# Substitutions in a minibinder against HxsD

The binder covered a helical stretch near the C-terminus of HxsD, a His-Xaa-Ser system protein from Enterobacterales. Leucine, isoleucine, valine and methionine side chains ran along this surface, bordered by charged and polar groups. The 87-residue minibinder met it mainly with its first and third helices.

Target sequence: MNRLTLQKEQYSISVIRQSLYWMTSITEWTLTEKDTTYEVSFKDCNDDTLFQFNRLLNDYTLREQIDIKTRDIRSSIMSKVLASIDERLSQ

Starting binder: SGEEEEEEEEELEELREAAEELLSFIKELYEEIKEFAEKRGIEGAMEKVGKKLKQYKEELEKVKSAEEAIEVISALFKLLDYLVSLI

A model of the two together, with the target as the first chain:
Amino acid sequence: MNRLTLQKEQYSISVIRQSLYWMTSITEWTLTEKDTTYEVSFKDCNDDTLFQFNRLLNDYTLREQIDIKTRDIRSSIMSKVLASIDERLSQ
Amino acid sequence: SGEEEEEEEEELEELREAAEELLSFIKELYEEIKEFAEKRGIEGAMEKVGKKLKQYKEELEKVKSAEEAIEVISALFKLLDYLVSLI
């Protein structure tokens, strides 16, 4: 009732901690790491608390996925730009 | 000078391809975010992104030098930063 089990294969610790940061203003919480799961307990665990926490989990998961894809493209494109700049400077 | 012209043309084509790759990525991300733009109250900002995508696509078609291609790439990075900030 006051505990939520999160699979490690679905959620990174970064996503969970960022989501819990915002939950601090709403309720006290604890986070426990197990073998394959994280367990989150909320002191005031109700439908609104769970709704807000799940919203945060979804938002931070989306941000993490976008950050990964964005990082890759930035690195790829910048590498090509820097190569062009180096060629012009060496002429 | 024939070697210099071939190297410049090859460099420009590589940068055009890089710019096109970046543009395509931004457009794909734009379409993903657009699906929930109303829910987030960012429809106006998304309209601006769409106009900028069209503008930069047209500018890229007119690029004639590596320097111009790099300027478009820089503008596209700024647009990507803006788009990501809306999430």
């Amino acid at each position: 009732m006051n505990r939520l089990t999160l699979q490690k294969e679905q959620y990174s610790i970064s996503v969970i901690r960022q989501s819990l940061y915002w939950m601090t203003s709403i309720t006290e919480w604890t986070l426990t790491e197990k073998d394959t799961t994280y367990e989150v307990s909320f002191k005031d665990c109700n439908d609104d608390t769970l709704f807000q926490f799940n919203r945060l989990l979804n938002d931070y998961t989306l941000r993490e996925q976008i950050d990964i894809k964005t990082r890759d493209i930035r690195s790829s494109i910048m590498s090509k730009v820097l190569a062009s700049i180096d060629e012009r400077l060496s002429q | 000078s024939g070697e210099e012209e071939e190297e410049e043309e090859e460099e420009l084509e590589e940068l055009r391809e890089a710019a096109e790759e970046l543009l395509s990525f931004i457009k794909e991300l734009y379409e993903e975010i657009k699906e929930f733009a109303e829910k987030r109250g960012i429809e106006g900002a998304m309209e601006k992104v769409g106009k900028k995508l069209k503008q930069y696509k047209e500018e890229l078609e007119k690029v004639k030098s590596a320097e111009e291609a790099i300027e478009v790439i820089s503008a596209l990075f700024k647009l990507l930063d803006y788009l990501v900030s809306l999430i």

All structures were models, and all effects on binding were predicted from them rather than measured. Each round altered the incumbent, the best design so far, and was compared with it. Substitutions always refer to the binder.

## Round 1

Glu11Leu + Phe25Asp raised predicted affinity. In helix 1, Glu11 had formed a hydrogen bond to target Ser84 and a salt bridge with Arg88. Leu11 instead lay against Ser84, Ile85 and Arg88, while binder Glu14 and Glu7 took over the polar contacts. Asp25 kept the phenylalanine's contact with target Ile73 but lost Lys69 and Thr70. Nonpolar packing at position 11 may have outweighed that loss. Both substitutions were carried forward.

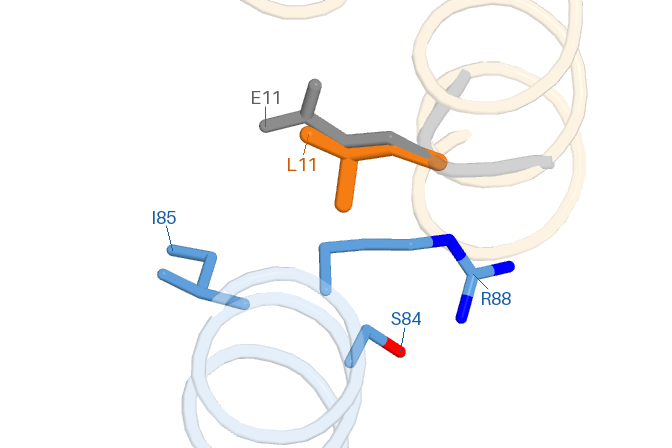
Glu11Leu beside target Ser84, Ile85 and Arg88, with the old binder laid onto the new pose, the old side chain gray, the new one orange and target residues blue. The close-ups each come from a single predicted structure, whose polar contacts are dashed; the description keeps to bonds found in a majority of the models.

## Round 2

Arg40Trp + Phe77Tyr was predicted to bind far more weakly, and no reliable complex emerged. Binder Arg40 had sat near the like-charged target Arg63. Phe77, in helix 3, had rested on target Arg74, Ile77 and Met78. A hydroxyl may have suited that largely nonpolar patch poorly, though the bulky tryptophan could also have been responsible.

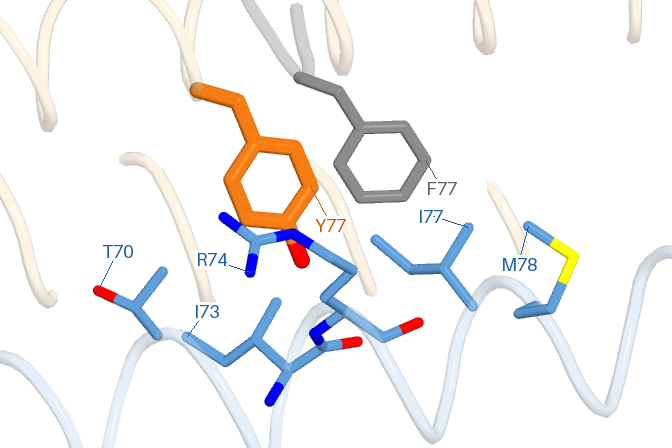
Phe77Tyr with target Thr70, Ile73, Arg74, Ile77 and Met78.

## Round 3

With Glu7Arg + Ile33Val, the modelled interaction became much weaker and the binder's placement uncertain. Glu7 had paired with target Arg88, so the charge reversal plausibly turned attraction into repulsion. Valine also shortened the side chain that had reached target Ile66.

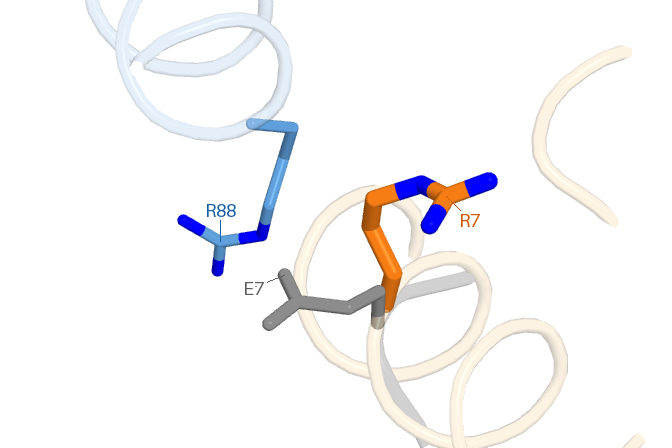
Glu7Arg near target Arg88, with the variant laid onto the earlier pose.

## Round 4

Leu22Lys + Phe36Met was far inferior by the score and gave no dependable pose. Binder Leu22 had leaned on target Ile77, and Phe36 on Leu62, both from helix 1. Lysine brought a charge to a hydrocarbon contact and methionine removed a ring; either could have been costly.

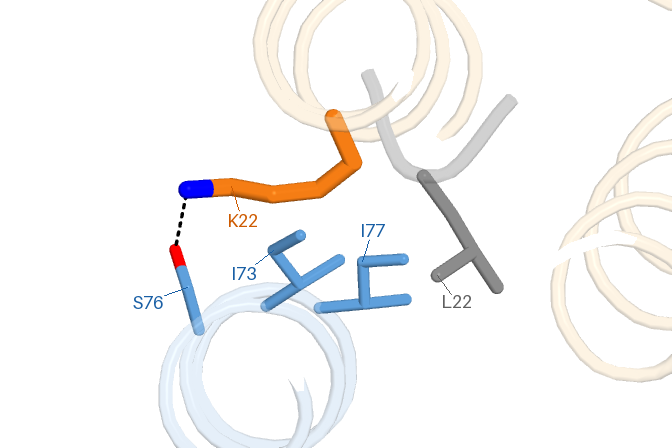
Leu22Lys with target Ile73, Ser76 and Ile77.

## Round 5

Glu14Gln + Asp81Glu was expected to reduce affinity sharply, with no credible docking. Glu14 had hydrogen-bonded to target Ser84 and paired with Arg88, despite lying near Glu87. Binder Asp81, in helix 3, had paired with target Arg74. Neutralizing one acid and lengthening the other may have disturbed these salt bridges.

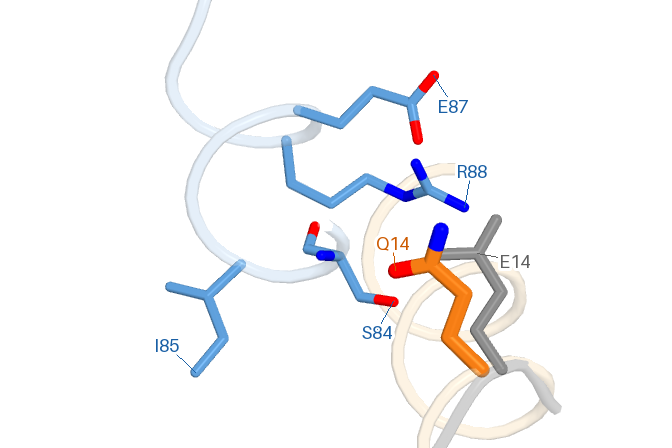
Glu14Gln near target Ser84, Glu87 and Arg88, with the variant laid onto the earlier pose.

## Round 6

Glu32Trp + Phe36Trp left predicted affinity about level. Trp32 exchanged a salt bridge with target Lys69 for packing against Leu62, Gln65 and Ile66, and Trp36 still met Leu62. This end of helix 1 apparently had room for large rings, their added contact perhaps offsetting the lost charge pair. The incumbent stayed.

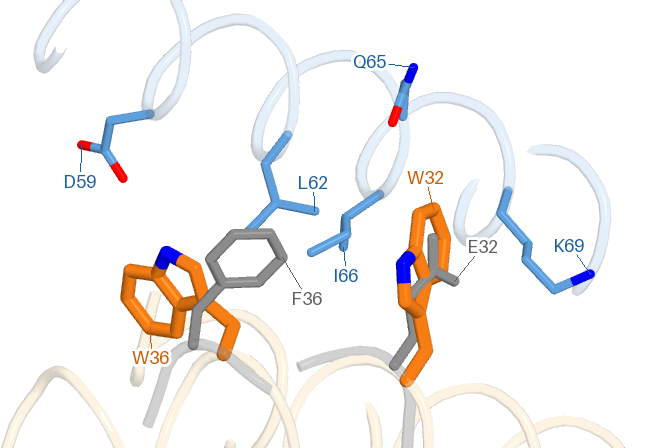
Glu32Trp + Phe36Trp with target Leu62, Gln65, Ile66 and Lys69.

## Round 7

For Glu14Asp + Leu80Tyr, predicted affinity was far lower and the pose unresolved. Aspartate kept the charge of Glu14 with less reach toward target Ser84 and Arg88. Binder Leu80 had lain against target Thr70, where a tyrosine ring may have crowded the interface.

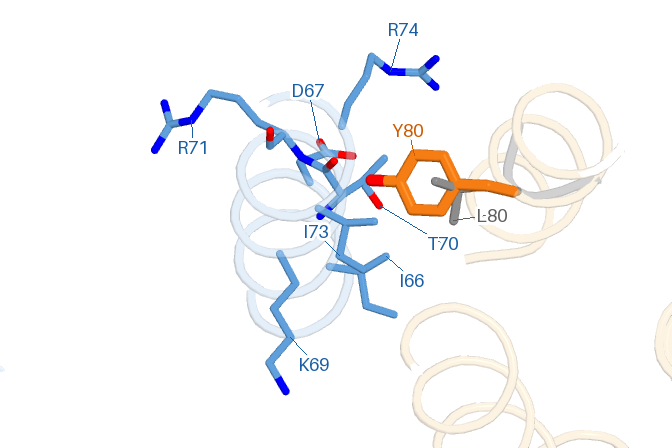
Leu80Tyr near target Thr70, Ile73 and Arg74, with the variant laid onto the earlier pose.

## Round 8

Leu15Phe + Leu29Phe greatly weakened the modelled interaction, leaving no trustworthy arrangement. Binder Leu15 had contacted target Val81, while Leu29 had only grazed Lys69 and Thr70. Both replacements remained hydrophobic, so size or shape was the likelier problem, whether against the target or within the binder.

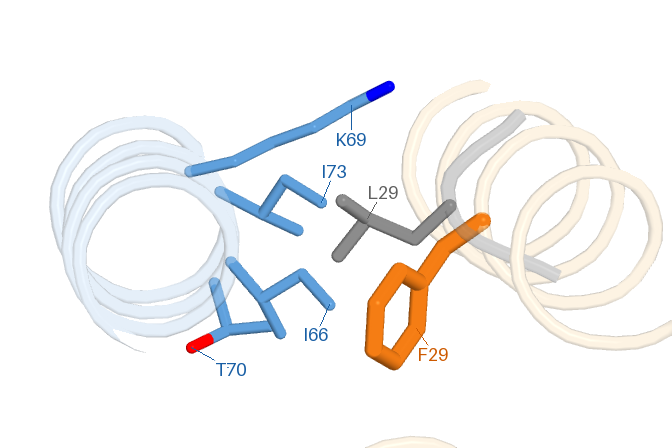
Leu29Phe with target Ile66, Lys69, Thr70 and Ile73.

## Round 9

Leu22Asn + Leu29Arg was predicted to bind much more weakly and could not be placed with confidence. Asparagine put a polar amide where leucine had covered target Ile77, and arginine brought positive charge near target Lys69. Both were plausible liabilities.

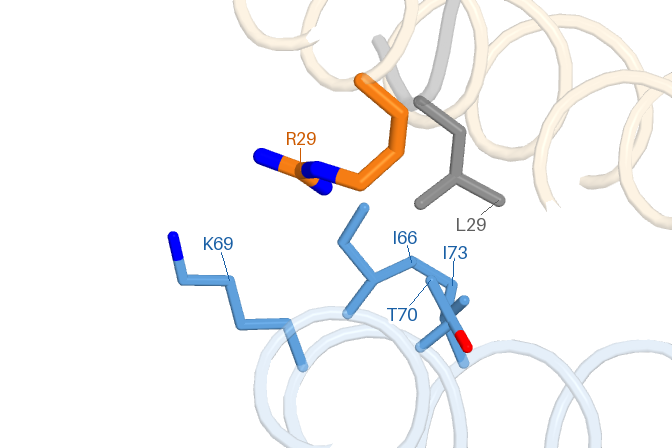
Leu29Arg with target Ile66, Lys69, Thr70 and Ile73.

## Round 10

Glu21Lys + Leu29Thr lowered predicted affinity. Lys21 still touched target Ile77 but lost the glutamate's packing and salt bridge with Lys80. Thr29 contacted target Ile66, and binder Glu28 gained a salt bridge with Lys69. These gains apparently did not make up for the charge reversal, the loss of leucine, or both.

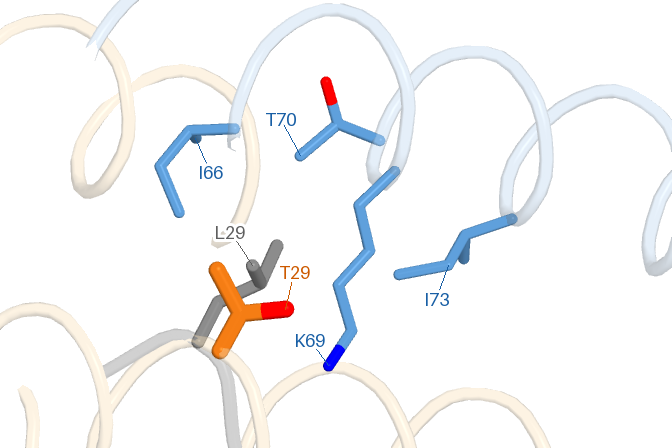
Leu29Thr with target Ile66, Lys69, Thr70 and Ile73.

## Round 11

Val84Ala + Ile87Val was expected to enhance affinity. Near the end of helix 3, Ala84 kept contact with target Thr70 and gave up Ile66. The binder's terminal Val87 retained packing on Arg63 and Ile66 and a backbone hydrogen bond to Arg63, and added Leu62. Binder Leu80 also reached target Ile73. The smaller side chains may have let this end settle closer. The variant became the incumbent.

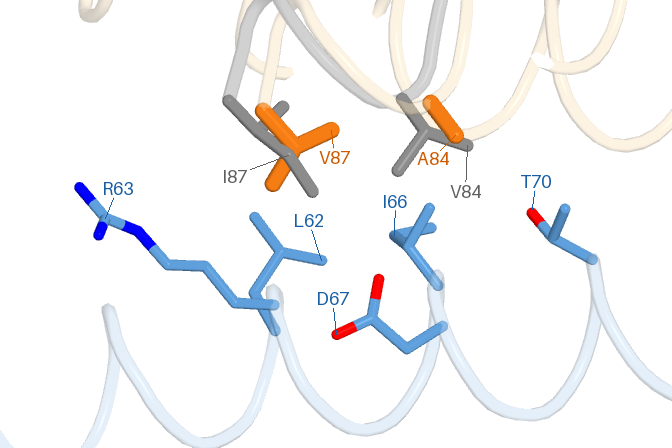
Val84Ala + Ile87Val with target Leu62, Arg63, Ile66 and Thr70.

## Round 12

Arg40Lys + Phe77Met was about equal by the score. Lys40 lacked the arginine's salt bridge with target Asp59 and remained near Arg63. Met77 held target Arg74 and Ile77 but lost Met78, suggesting that a flexible nonpolar chain could do much of the ring's work. The pair was not adopted.

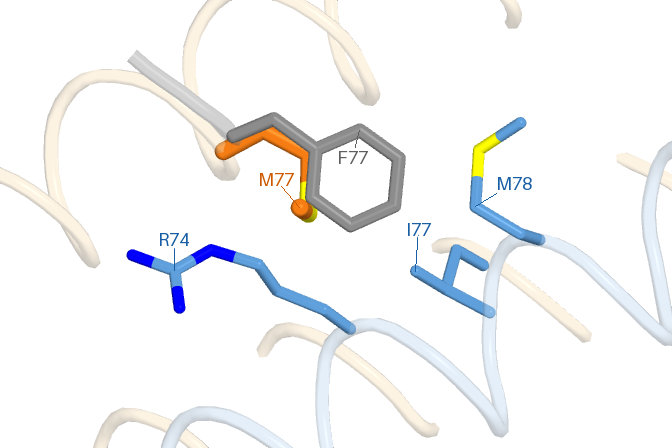
Phe77Met with target Arg74, Ile77 and Met78.

## Round 13

Glu14Gln + Leu22Ile made the modelled interaction far weaker, with no convincing pose. Glutamine again removed the charge facing target Arg88. Isoleucine preserved hydrophobicity opposite target Ile77, but it branches nearer the backbone and may have fitted the helix or the contact less well.

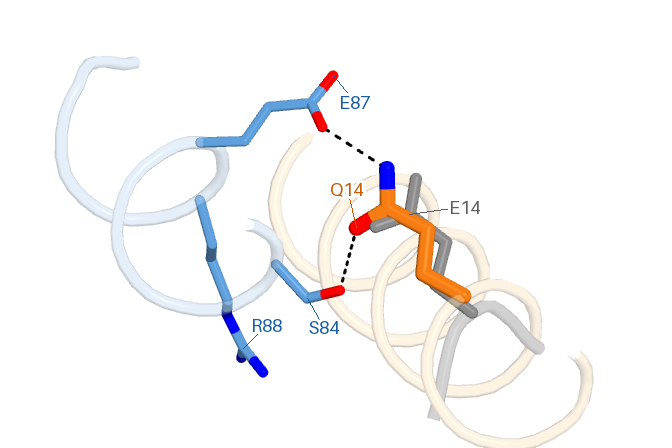
Glu14Gln with target Ser84, Glu87 and Arg88.

## Round 14

Under Leu11Glu + Phe77His, predicted affinity fell steeply. Glu11 regained its salt bridge with target Arg88 but lost the leucine's packing, while binder Glu10 lost its own bridge to Arg88 and Glu14 left Ser84. His77 hydrogen-bonded to target Arg74 but no longer covered Ile77 or Met78. The new polar bonds seemed a poor exchange for nonpolar contact.

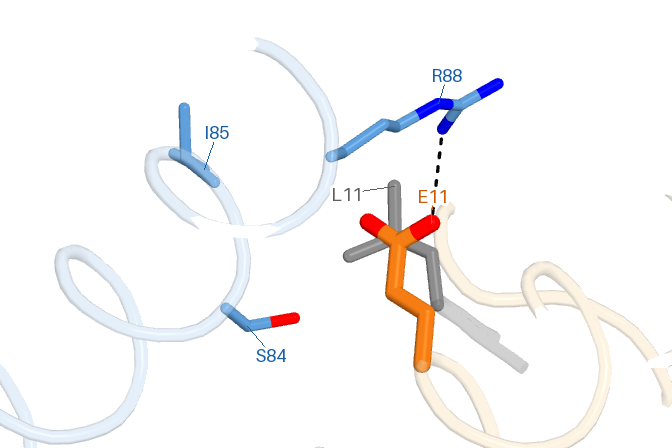
Leu11Glu with target Ser84, Ile85 and Arg88.

## Round 15

Phe36His + Arg40Lys was predicted to bind more tightly. His36 lay against target Leu62 as the phenylalanine had. Lys40 lost the salt bridge with Asp59 and stayed close to Arg63. These contacts did not explain the gain, and Lys40 had appeared in round 12 with a different partner and no net benefit. Both substitutions entered the incumbent.

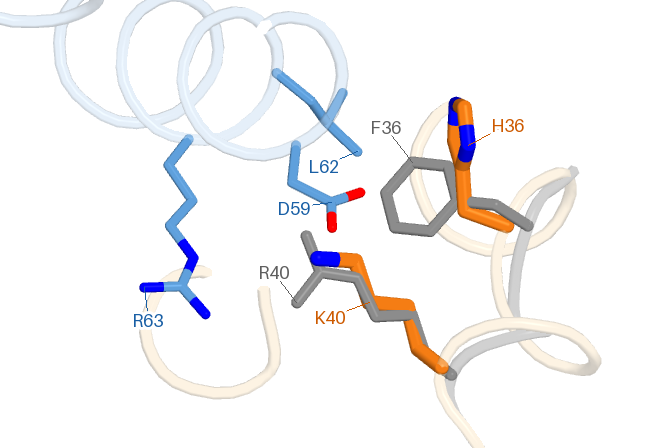
Phe36His + Arg40Lys with target Asp59, Leu62 and Arg63.

## Round 16

Leu15Ile + Leu29Asp proved far inferior by the score, and its binding mode was unclear. Binder Leu29 had by then been resting on target Ile66 and Lys69. Aspartate might have complemented the lysine but offered little to the isoleucine. Ile15 also changed the shape presented to target Val81.

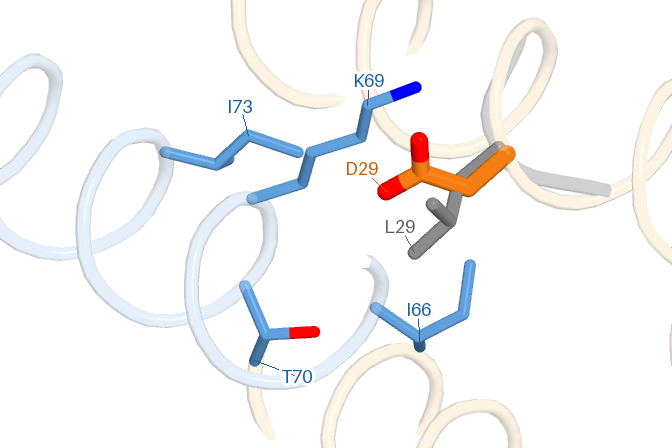
Leu29Asp near target Ile66 and Lys69, with the variant laid onto the earlier pose.

## Round 17

Leu22Tyr + Glu32Pro was expected to reduce affinity greatly and yielded no reliable model of the complex. Tyrosine added bulk opposite target Ile77. Proline removed the salt bridge with Lys69 and, lacking a backbone amide hydrogen, probably disrupted helix 1.

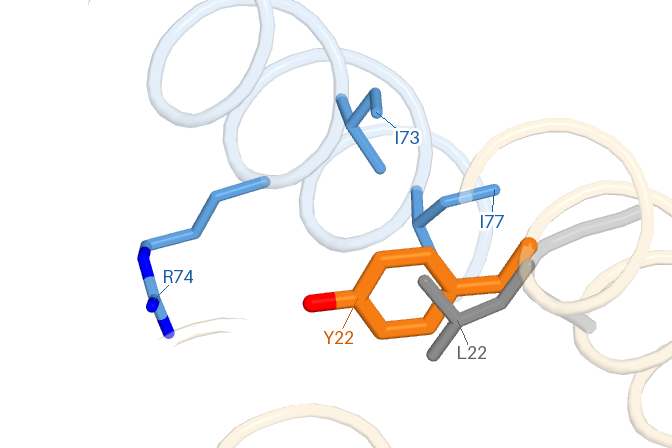
Leu22Tyr near target Ile73, Arg74 and Ile77, with the variant laid onto the earlier pose.

## Round 18

Glu14Asn + Ile73Val barely changed predicted affinity. Asn14 lost the bonds to target Ser84 and Arg88, only brushing Ser84 and Glu87, while binder Glu7 gained contact with Arg88 and Gln91. Binder Val73 skimmed target Val81, as isoleucine had. Glu14 thus appeared dispensable here, so its earlier replacements could not simply be blamed for those losses. The incumbent was retained.

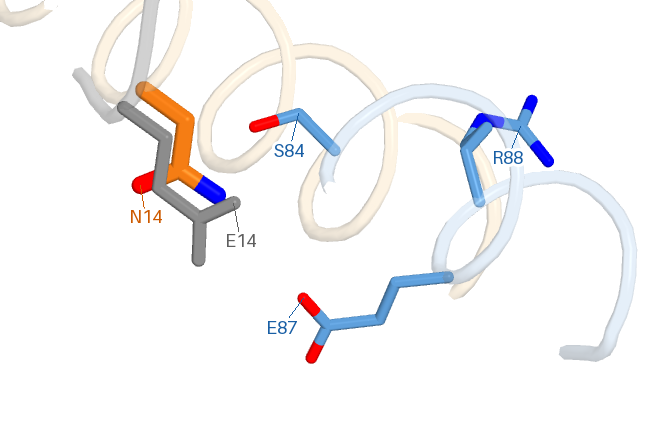
Glu14Asn with target Ser84, Glu87 and Arg88.

## What the predictions favored

The best design came from round 15 and carried Glu11Leu + Phe25Asp + Phe36His + Arg40Lys + Val84Ala + Ile87Val. Its interface was confidently modelled, and its predicted affinity was far higher than that of the starting binder.

Final binder: SGEEEEEEEELLEELREAAEELLSDIKELYEEIKEHAEKKGIEGAMEKVGKKLKQYKEELEKVKSAEEAIEVISALFKLLDYLASLV

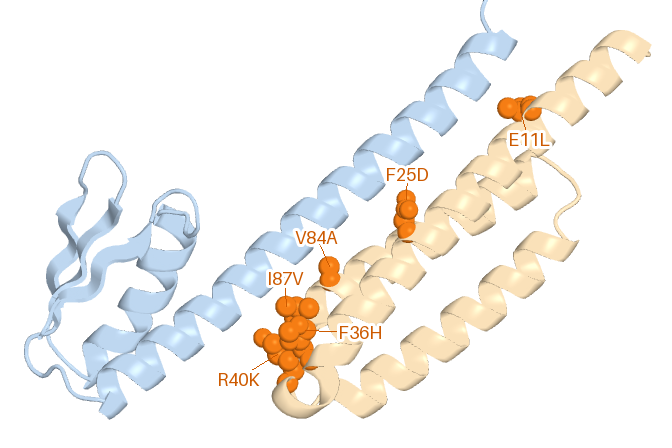
The final complex, with the target pale blue, the binder pale orange and side chains that differ from the start shown as orange spheres.

Because substitutions came in pairs, single-position preferences remained inferences. The predictions favored nonpolar cover along the target's hydrophobic stripe: binder Leu11 on Ile85, Leu15 on Val81, Leu22 on Ile77, Leu29 and Ile33 on Ile66, and Leu80 on Thr70 and Ile73. Every variant that replaced Leu15, Leu22 or Leu29 fared worse, even with another hydrophobic residue. Binder position 77 suited phenylalanine or methionine against target Ile77 and Met78.

At the end near target Leu62 and Ile66, the predictions favored small side chains, Ala84 and Val87, and accepted several rings at binder position 36, with His36 and Lys40 favored together. Along the border, binder acids met target bases: Glu10 and Glu14 with Arg88, Glu21 with Lys80, Glu32 with Lys69 and Asp81 with Arg74. The bridges from positions 14 and 32 could be traded away.

The changes to avoid, by these predictions, were positive charges facing target Arg88, Lys80 or Lys69, polar groups at binder positions 22 and 77, larger rings in place of the interface leucines, and proline within helix 1.